A nanobody against a cysteine-rich CPCC domain protein

The nanobody covered a patch of a cysteine-rich CPCC domain-containing protein from Campylobacterales. A short helical stretch there presented aliphatic side chains around an aspartate, and beside it ran a loop bearing a tryptophan, a histidine and a phenylalanine.

The target sequence, possibly a single domain of the protein: MSLALCFNCGNVKFGALCECDKCGIASTGDMDLDILFSDWHFSEDVLSKFGNVIVQIQQNTNDKNLAFWTFLKFISNEYPKILSIDVDERLVNEVEQILAELQIERFEIA

The starting nanobody: QVQLQESGGGLVQPGGSLRLSCAASGSISGILATGWYRQVPGKERELVATIFRSGILFFADSARGRFTISRGNAKNTVYLQMNNLKPEDTAVYYCWSILRGDDDERTWGQGTQVTVSS

Predicted structure:
């Protein structure tokens, strides 16, 4: 059983494809992202820090989809070798505005 | 069930290149990701690279820029191309796959030795 990031609530859950024990949500709908953000690729400490970023973003918006894409854009900006994504042009301005407001600092992941 | 067979290991001089192969057989349609770990004698296994079904790639810092990972035309084989090899790359390289279903269900190959001698 792996440890993995819950993109819905930021919890470090048991099993990348399993329901989160805190919020009950199982998957983002993208299994590659679910597996990538697991203890196969990152330490539990790093997963927890990623979860804290999700929580910070969710304090700025109640829109779960916007929060999810904002998190992915944060990763793409600060760790482009992990993930490089283009945010839907309908969301990009809001995503960038949230990130500019929060100014979330990069942290060590190696 | 899925079985993995590595090949392509060997002895190479520093700065040289090797291409490792991981051939999968059995119920391969359930494979979600395939990757490479390596183990230096006396140390824990460390991740080298992962290729996902979608084509997303992940590399450990020690591999980034020098190694590439790709899937063969037949889709049952994954390659690790290792360039600019260094003595610290000396290890047994293991192929692994994550299977659909239980995400702790993982299969490992038997390993292939890579030796980089100065």
């Amino acid at each position: 059983m792996s440890l993995a990031l819950c993109f819905n609530c930021g919890n470090v859950k048991f099993g990348a494809l399993c329901e989160c024990d805190k919020c009950g949500i199982a998957s983002t709908g993208d299994m590659d992202l679910d597996i990538l953000f697991s203890d196969w690729h990152f330490s539990e400490d790093v997963l927890s820090k990623f979860g804290n970023v999700i929580v910070q973003i969710q304090q700025n918006t109640n829109d779960k989809n916007l929060a999810f894409w904002t998190f992915l854009k944060f990763i793409s900006n600060e760790y482009p070798k992990i993930l490089s994504i283009d945010v839907d042009e309908r969301l990009v301005n809001e995503v960038e505005q949230i990130l500019a407001e929060l100014q979330i600092e990069r942290f060590e992941i190696a | 069930q899925v079985q993995l067979q590595e090949s392509g290991g060997g002895l190479v001089q520093p700065g040289g290149s090797l291409r490792l192969s991981c051939a999968a057989s059995g119920s391969i349609s359930g494979i979600l990701a395939t990757g490479w770990y390596r183990q230096v004698p006396g140390k824990e296994r460390e991740l080298v690279a992962t290729i996902f079904r979608s084509g997303i790639l992940f590399f450990a810092d020690s591999a980034r820029g020098r190694f590439t990972i790709s899937r063969g035309n037949a889709k049952n084989t994954v390659y690790l191309q290792m360039n600019n090899l260094k003595p610290e790359d000396t290890a047994v390289y293991y192929c692994w796959s994550i299977l659909r279903g239980d995400d702790d269900e993982r299969t490992w190959g038997q390993g292939t030795q890579v030796t980089v001698s100065s």

Numbering runs sequentially along each chain and follows no antibody scheme, and all mutations are in the nanobody. Every structure and effect described here was predicted by computation and judged at the interface, with nothing measured.

The first variant combined T50H in CDR2 with R106Y in CDR3. Thr50 had packed against and hydrogen-bonded to the target's His41, while Arg106 lay against its Trp40. Predicted binding deteriorated relative to the starting design, which was kept. The complex could not be modelled with confidence. Histidine may have been too bulky for the threonine's place, but either mutation could have been responsible.

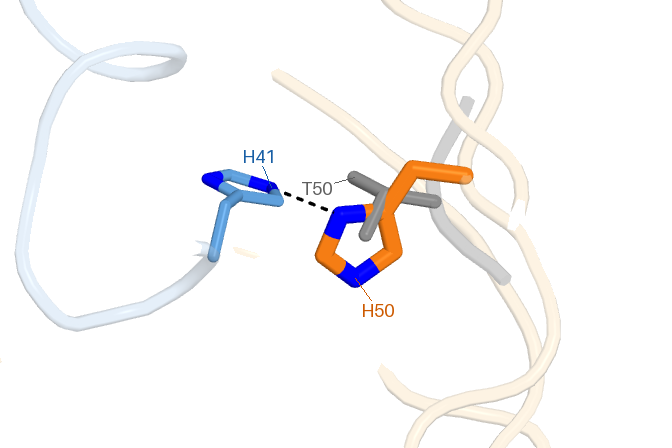
T50H beside the target's His41, with the old side chain in gray, the new one in orange and the target in blue. Dashes in these pictures mark polar contacts in a single prediction; the description keeps to bonds found in a majority of the models.

F52Y and S54A were tried together in CDR2. Phe52 had touched the target's Asp32, Ile35, Leu36 and His41, and Ser54 had hydrogen-bonded to Asp32 through both backbone and side chain. With this pair, affinity was expected to fall, and no reliable pose emerged. Alanine lacks the hydroxyl that met the aspartate, and tyrosine adds one near greasy side chains, so each was a plausible liability.

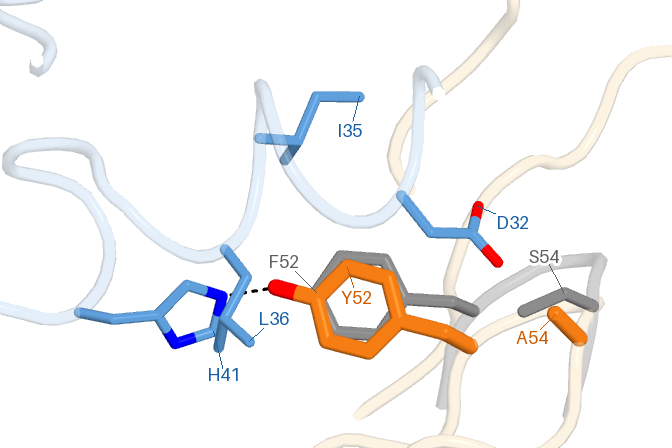
F52Y and S54A with the target's Asp32, Ile35, Leu36 and His41.

D104N neutralized a CDR3 aspartate that only grazed the target's Ser2. This essentially left predicted binding as it was, and the mutation was not retained. The asparagine packed on the target's Phe14 instead, suggesting that the charge contributed little in this arrangement of the loop.

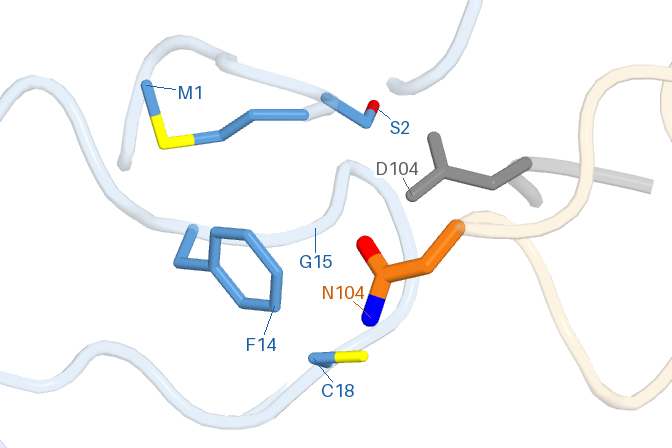
D104N near the target's Met1, Ser2, Phe14, Gly15 and Cys18.

L32F in CDR1 was paired with D104S. The nanobody's Leu32 had rested on the target's Met31 and Ile35, while Asp104 had only its faint contact with Ser2. The prediction pointed to a loss of affinity and gave no dependable pose. A rigid ring may have fitted the helix less well than leucine, although the serine's part could not be separated.

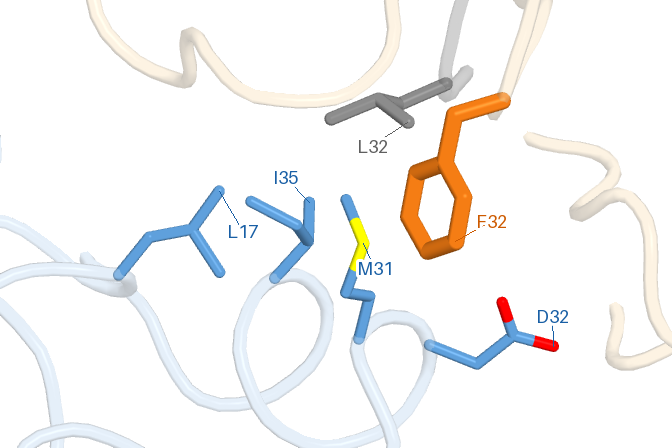
L32F among the target's Leu17, Met31, Asp32 and Ile35.

F52L replaced the CDR2 ring that spanned the target's Asp32, Ile35, Leu36 and His41. This was predicted to be a better binder and became the best design so far. Leucine kept the helix contacts and gave up His41, while the nanobody's Asp103 gained packing on the target's Ala16. A smaller aliphatic side chain may have let the nanobody settle more comfortably against the helix.

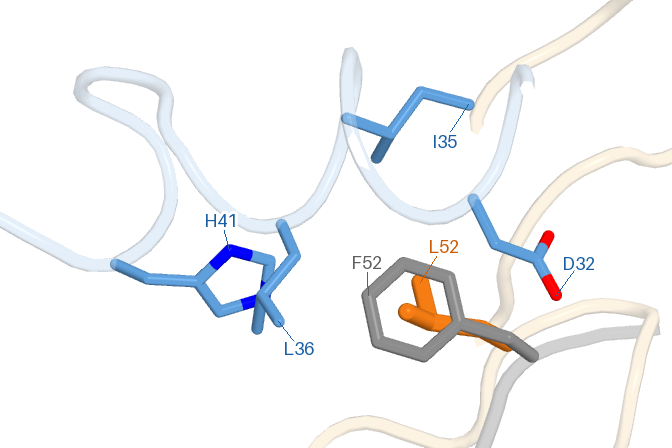
F52L with the target's Asp32, Ile35, Leu36 and His41.

On that leucine background came S54P and I56T, both in CDR2. Ser54 had been hydrogen-bonded to the target's Asp32, and Ile56 had brushed Asp32, Leu36 and Leu83. Modelled binding deteriorated sharply, leaving the pose uncertain. Proline has neither a hydroxyl nor a backbone NH to offer a carboxylate, which makes it the likelier cause, though it was not tested alone.

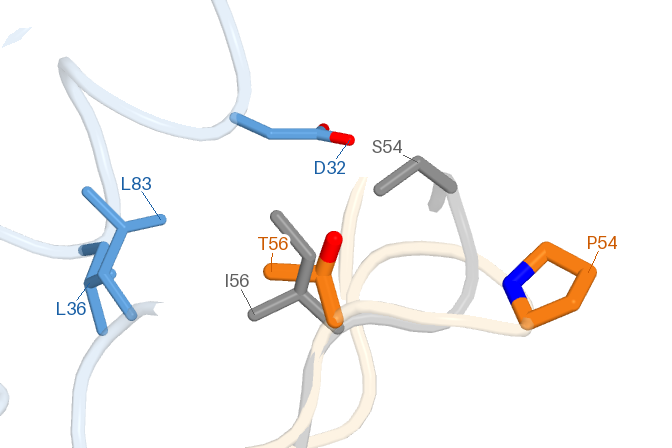
S54P and I56T near the target's Asp32, Leu36 and Leu83.

F58H altered the CDR2 phenylalanine that packed on the target's Leu36, His41 and Phe42. With histidine there, affinity was predicted to fall, and the nanobody could not be placed confidently. This largely hydrophobic corner probably suited a nonpolar ring better than a smaller, polar imidazole.

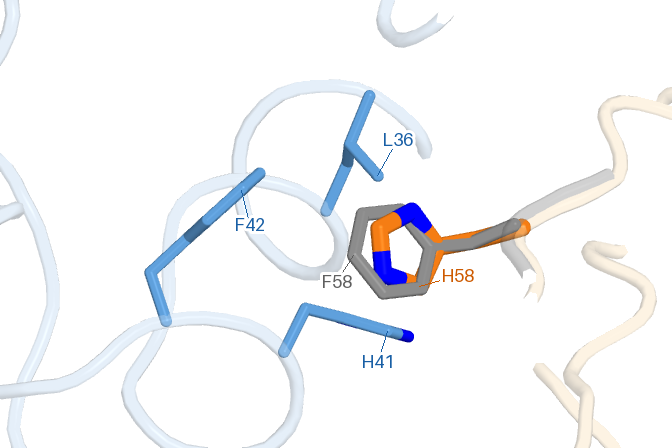
F58H against the target's Leu36, His41 and Phe42.

T50Y, on its own, replaced the threonine hydrogen-bonded to the target's His41. It greatly reduced predicted binding, and no trustworthy pose was found. Tyrosine keeps a hydroxyl but carries it much farther from the backbone, so it probably crowded the histidine while missing the original hydrogen bond.

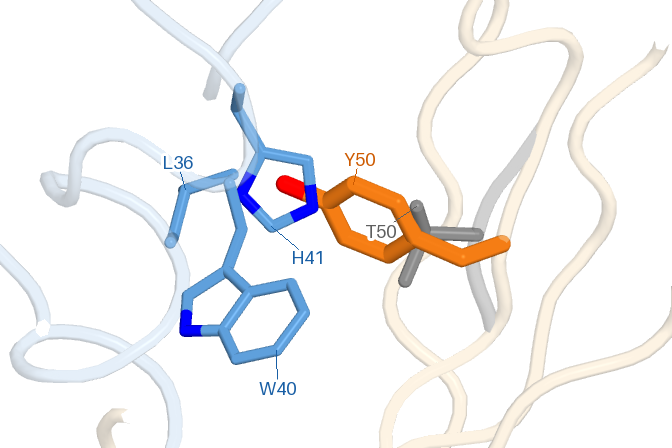
T50Y overlaid on the earlier design's pose, with the target's Leu36, Trp40 and His41.

R53S shortened a CDR2 arginine that made only glancing contact with the target's Asp32. The model indicated little change in affinity, and the arginine stayed. Serine did form a hydrogen bond to Asp32, but with Ser54 already engaging that residue, another partner may have added little.

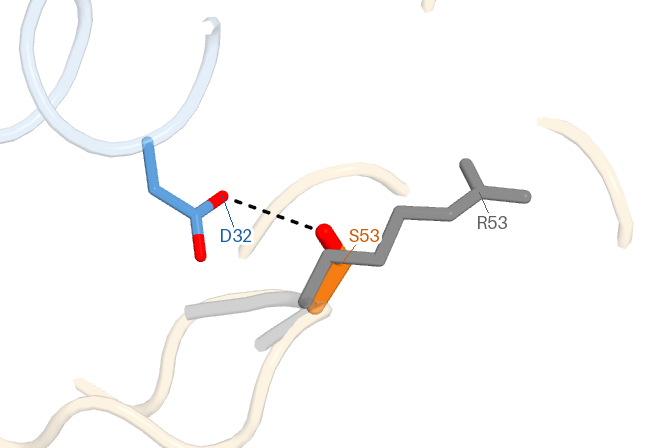
R53S beside the target's Asp32.

L52F restored the original ring, this time together with D104E. Leu52 had packed on the target's Asp32, Ile35 and Leu36, and in this design Asp104 had packed on Met1 and hydrogen-bonded to Met1 and Ser2. The variant was predicted to bind more poorly than the best design so far. Phenylalanine regained His41, whereas the glutamate merely skimmed the target's Ser2 and Gly15. That agreed with the earlier preference for leucine, though the lost CDR3 hydrogen bonds could also have counted.

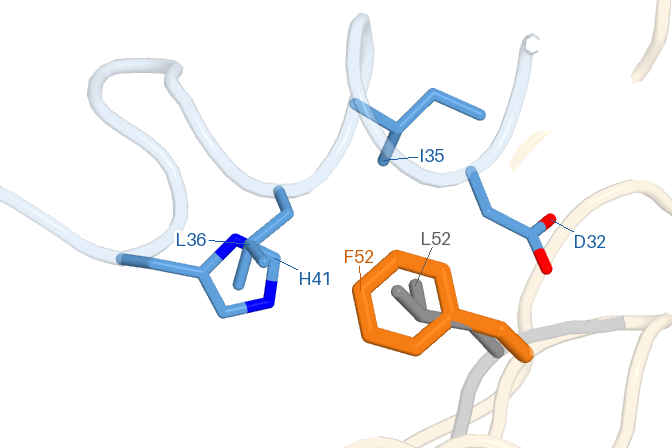
L52F with the target's Asp32, Ile35, Leu36 and His41.

R100E reversed the charge of a CDR3 residue that had scarcely reached the target's Met31. Computed binding remained comparable, so it was not carried forward. The glutamate found no lasting partner, and the nanobody's Asp103 picked up packing on the target's Leu17. Position 100 seemed too peripheral for its charge to matter much.

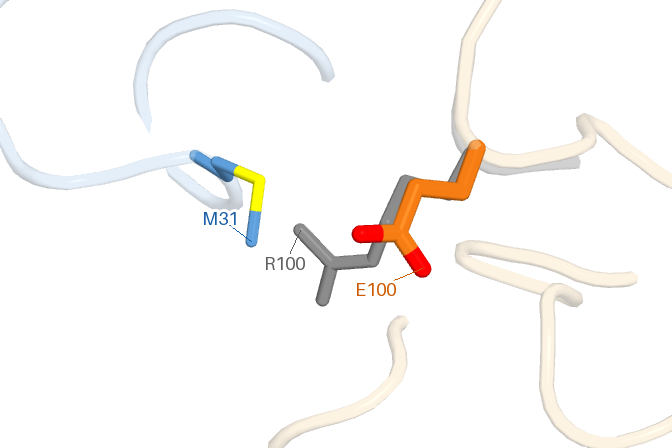
R100E near the target's Met31.

F58W enlarged the ring lying on the target's Leu36, His41 and Phe42. Affinity was expected to hold steady, and phenylalanine was kept. Tryptophan retained Leu36 and His41 but not Phe42. The nanobody also lost a hydrogen bond from framework Tyr37 to the backbone of the target's Trp40, and the packing of Asp103 on the target's Ala16. The larger hydrophobic ring may have offset those losses.

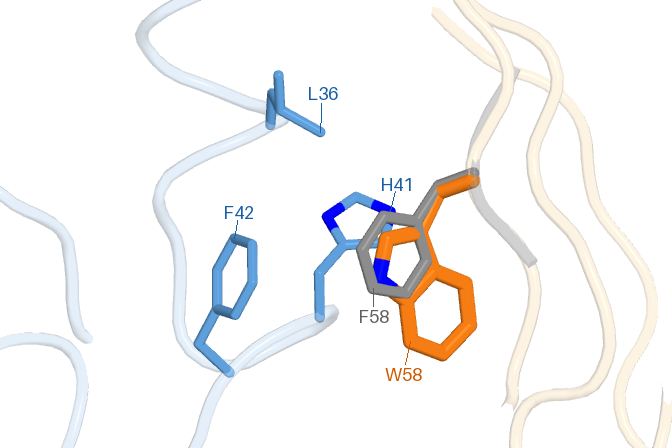
F58W against the target's Leu36, His41 and Phe42.

I28T in CDR1 accompanied R106E in CDR3. Ile28 had no consistent contact with the target, and Arg106 had packed on its Trp40. The pair boosted predicted binding greatly and became the best design so far. Thr28 stayed clear of the target, while Glu106 both packed on Trp40 and hydrogen-bonded to it. The nanobody's Asp103 released the target's Gly15 and Ala16, and Asp104 took over, packing on Gly15 and bonding to the backbone of Ala16 and Leu17. A carboxylate can accept a hydrogen bond from an indole NH, so R106E was the likelier contributor, but neither mutation was isolated.

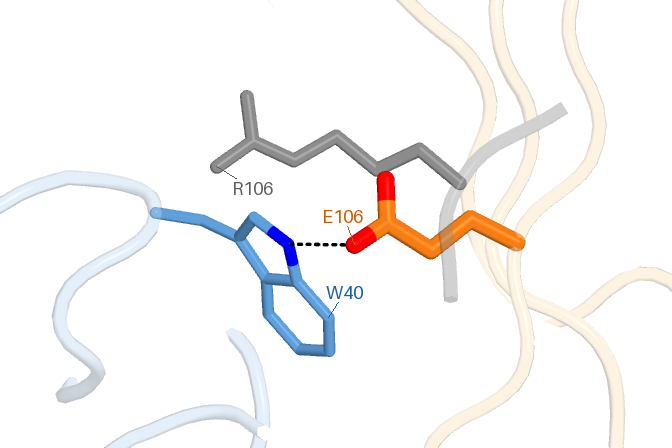
R106E beside the target's Trp40.

That design then received T50L and G55D in CDR2. Thr50 had bonded to the target's His41, and Gly55 had no regular target contact. The prediction signalled a large loss of affinity, with no convincing pose. Leucine is larger than threonine and cannot make its side-chain hydrogen bond, and replacing the glycine may also have strained the loop.

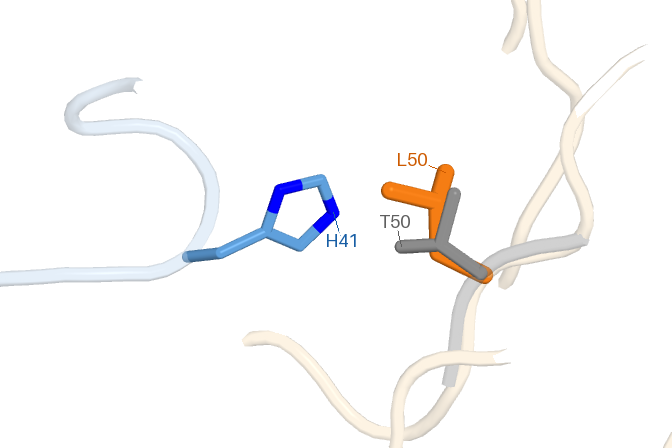
T50L overlaid on the earlier design's pose, next to the target's His41.

L32G and D104G removed a side chain each from CDR1 and CDR3. Leu32 had covered the target's Met31 and Ile35. Asp104 by now hydrogen-bonded to the target's Ser2, Ala16 and Leu17 and packed on Gly15 and Trp40. This was predicted to be a far poorer binder, and its placement was unresolved. Losing hydrophobic packing and a polar anchor at once, while loosening both loops, could readily explain that.

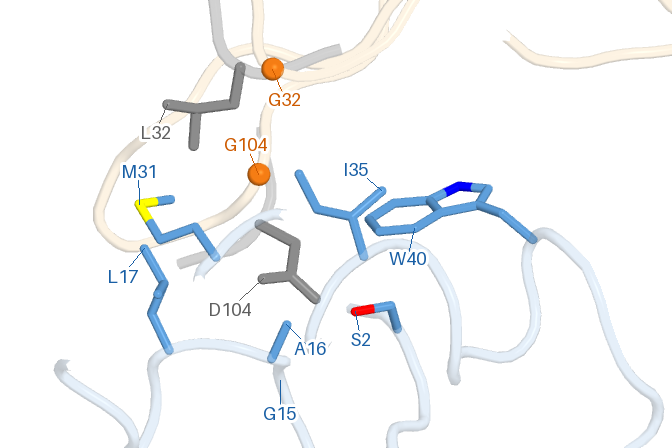
L32G and D104G with the target's Ser2, Gly15, Ala16, Leu17, Met31, Ile35 and Trp40.

T50I came with D103N in CDR3. Thr50 was still partnered with the target's His41, and Asp103 had only a fleeting contact with its Cys18. Predicted binding deteriorated severely, and the pose was unreliable. Isoleucine preserves threonine's branching but puts an ethyl group in place of the hydroxyl. The result fitted a need for a small polar residue at 50, without excluding an effect of D103N.

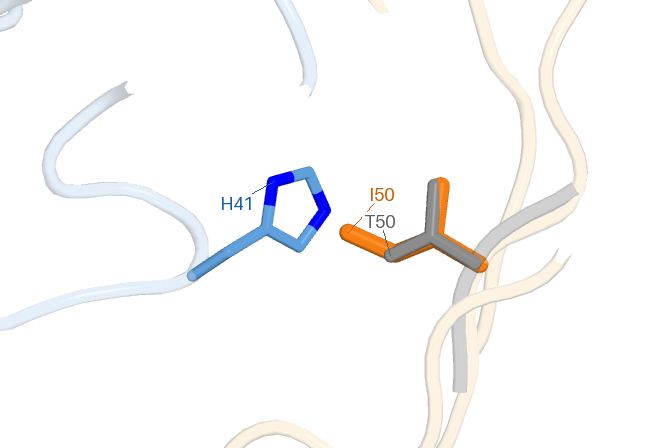
T50I overlaid on the earlier design's pose, next to the target's His41.

L52K and E106N changed the leucine on the target's Asp32, Ile35 and Leu36, and the glutamate bonded to its Trp40. With both, affinity was expected to fall steeply, and no confident model resulted. Despite the nearby aspartate, lysine may have brought a charge too close to hydrophobic side chains, while the shorter asparagine may not have reached the tryptophan.

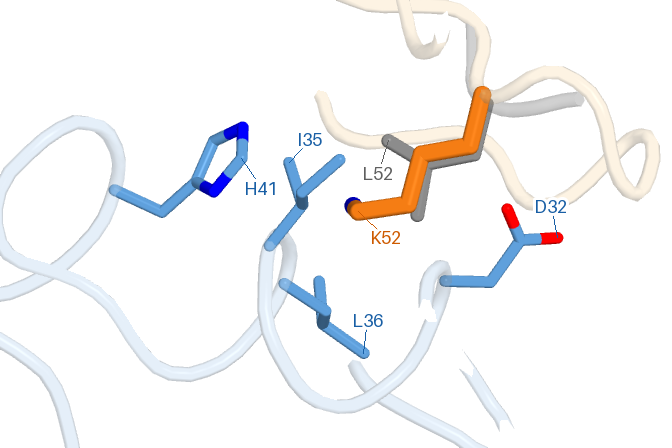
L52K overlaid on the earlier design's pose, with the target's Asp32, Ile35, Leu36 and His41.

G30R in CDR1 was combined with D104E. Gly30 had made no persistent contact, while Asp104 had bonded to the target's Ser2, Ala16 and Leu17 and packed on Gly15 and Trp40. The pair boosted predicted binding and became the best design so far. Arg30 did not engage the target. Glu104 kept the bonds to Ser2 and the Ala16 backbone, packed on Ser2 and Trp40, and gave up Gly15 and Leu17. These contacts did not clearly explain the gain. D104E had earlier appeared in a poorer variant carrying Phe52 and Arg106, so any benefit from it may depend on its surroundings.

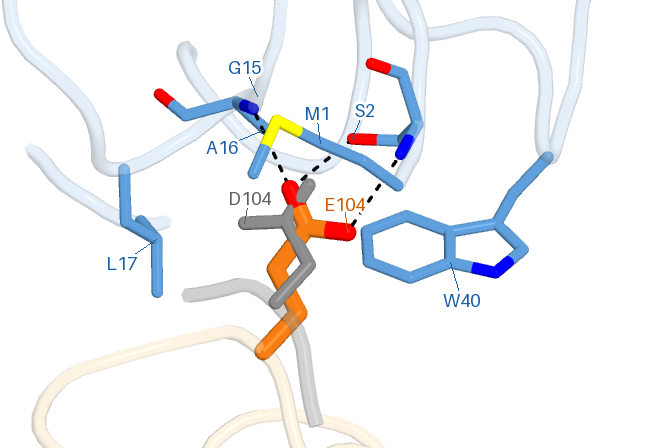
D104E with the target's Met1, Ser2, Gly15, Ala16, Leu17 and Trp40.

G101T added a side chain at a CDR3 position with no stable target contact. The prediction suggested essentially no effect on affinity, and glycine was kept. The threonine also stayed off the target, and Glu104 merely traded packing on the target's Ser2 for Gly15, so the loop apparently accommodated it.

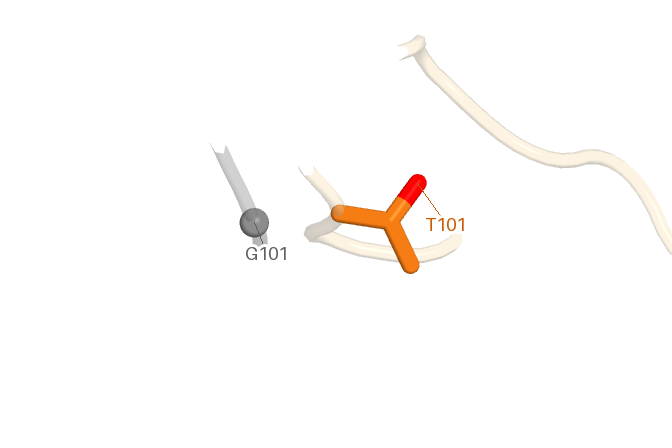
G101T, with no target residue close enough to be drawn.

The best design overall carried I28T, G30R, F52L, D104E and R106E. It was predicted to bind far better than the starting nanobody, and its interface was modelled with confidence.

Its sequence: QVQLQESGGGLVQPGGSLRLSCAASGSTSRILATGWYRQVPGKERELVATILRSGILFFADSARGRFTISRGNAKNTVYLQMNNLKPEDTAVYYCWSILRGDDEEETWGQGTQVTVSS

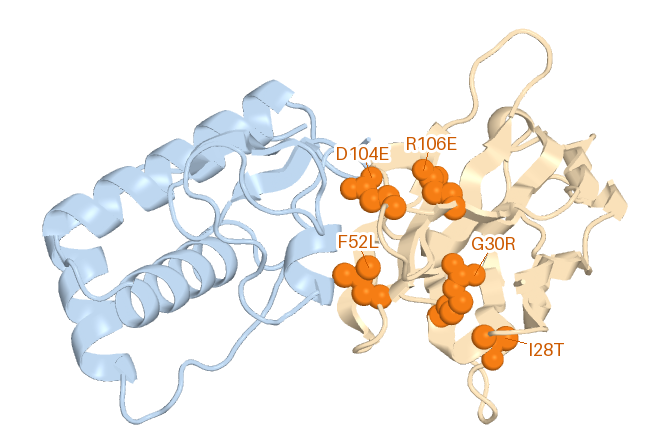
The whole final complex, with the target in pale blue, the nanobody in pale orange and side chains that differ from the start as orange spheres.

The predictions favored a nanobody that met the target's helix with moderately sized aliphatic side chains: Leu32 on Met31 and Ile35, and Leu52 on Ile35 and Leu36. The target's Asp32 was served by hydrogen bonds from Ser54 and the Arg53 backbone. Its His41 was best met by the small, hydroxyl-bearing Thr50, with framework Leu47 alongside. Position 58 called for a hydrophobic aromatic ring over the target's Leu36, His41 and Phe42, with tryptophan about as good as phenylalanine. At the edge, Ile56 and Arg64 rested on the target's Leu83 and Lys81, respectively.

In CDR3, the predictions favored an acidic residue at 104 reaching the target's Ser2 and the Ala16 backbone, and joining Trp96 and Ile98 around its Trp40. Glutamate at 106 came with the largest gain, although its bond to Trp40 was not among the final model's contacts. Positions 53, 100 and 101 tolerated the substitutions tried. The clearest things to avoid, on these predictions, were a bulky residue at 50 and a polar ring at 58. Evidence from paired mutations also argued against aliphatic residues at 50, losing the serine at 54, tyrosine or lysine at 52, phenylalanine at 32, and glycine at 32 or 104.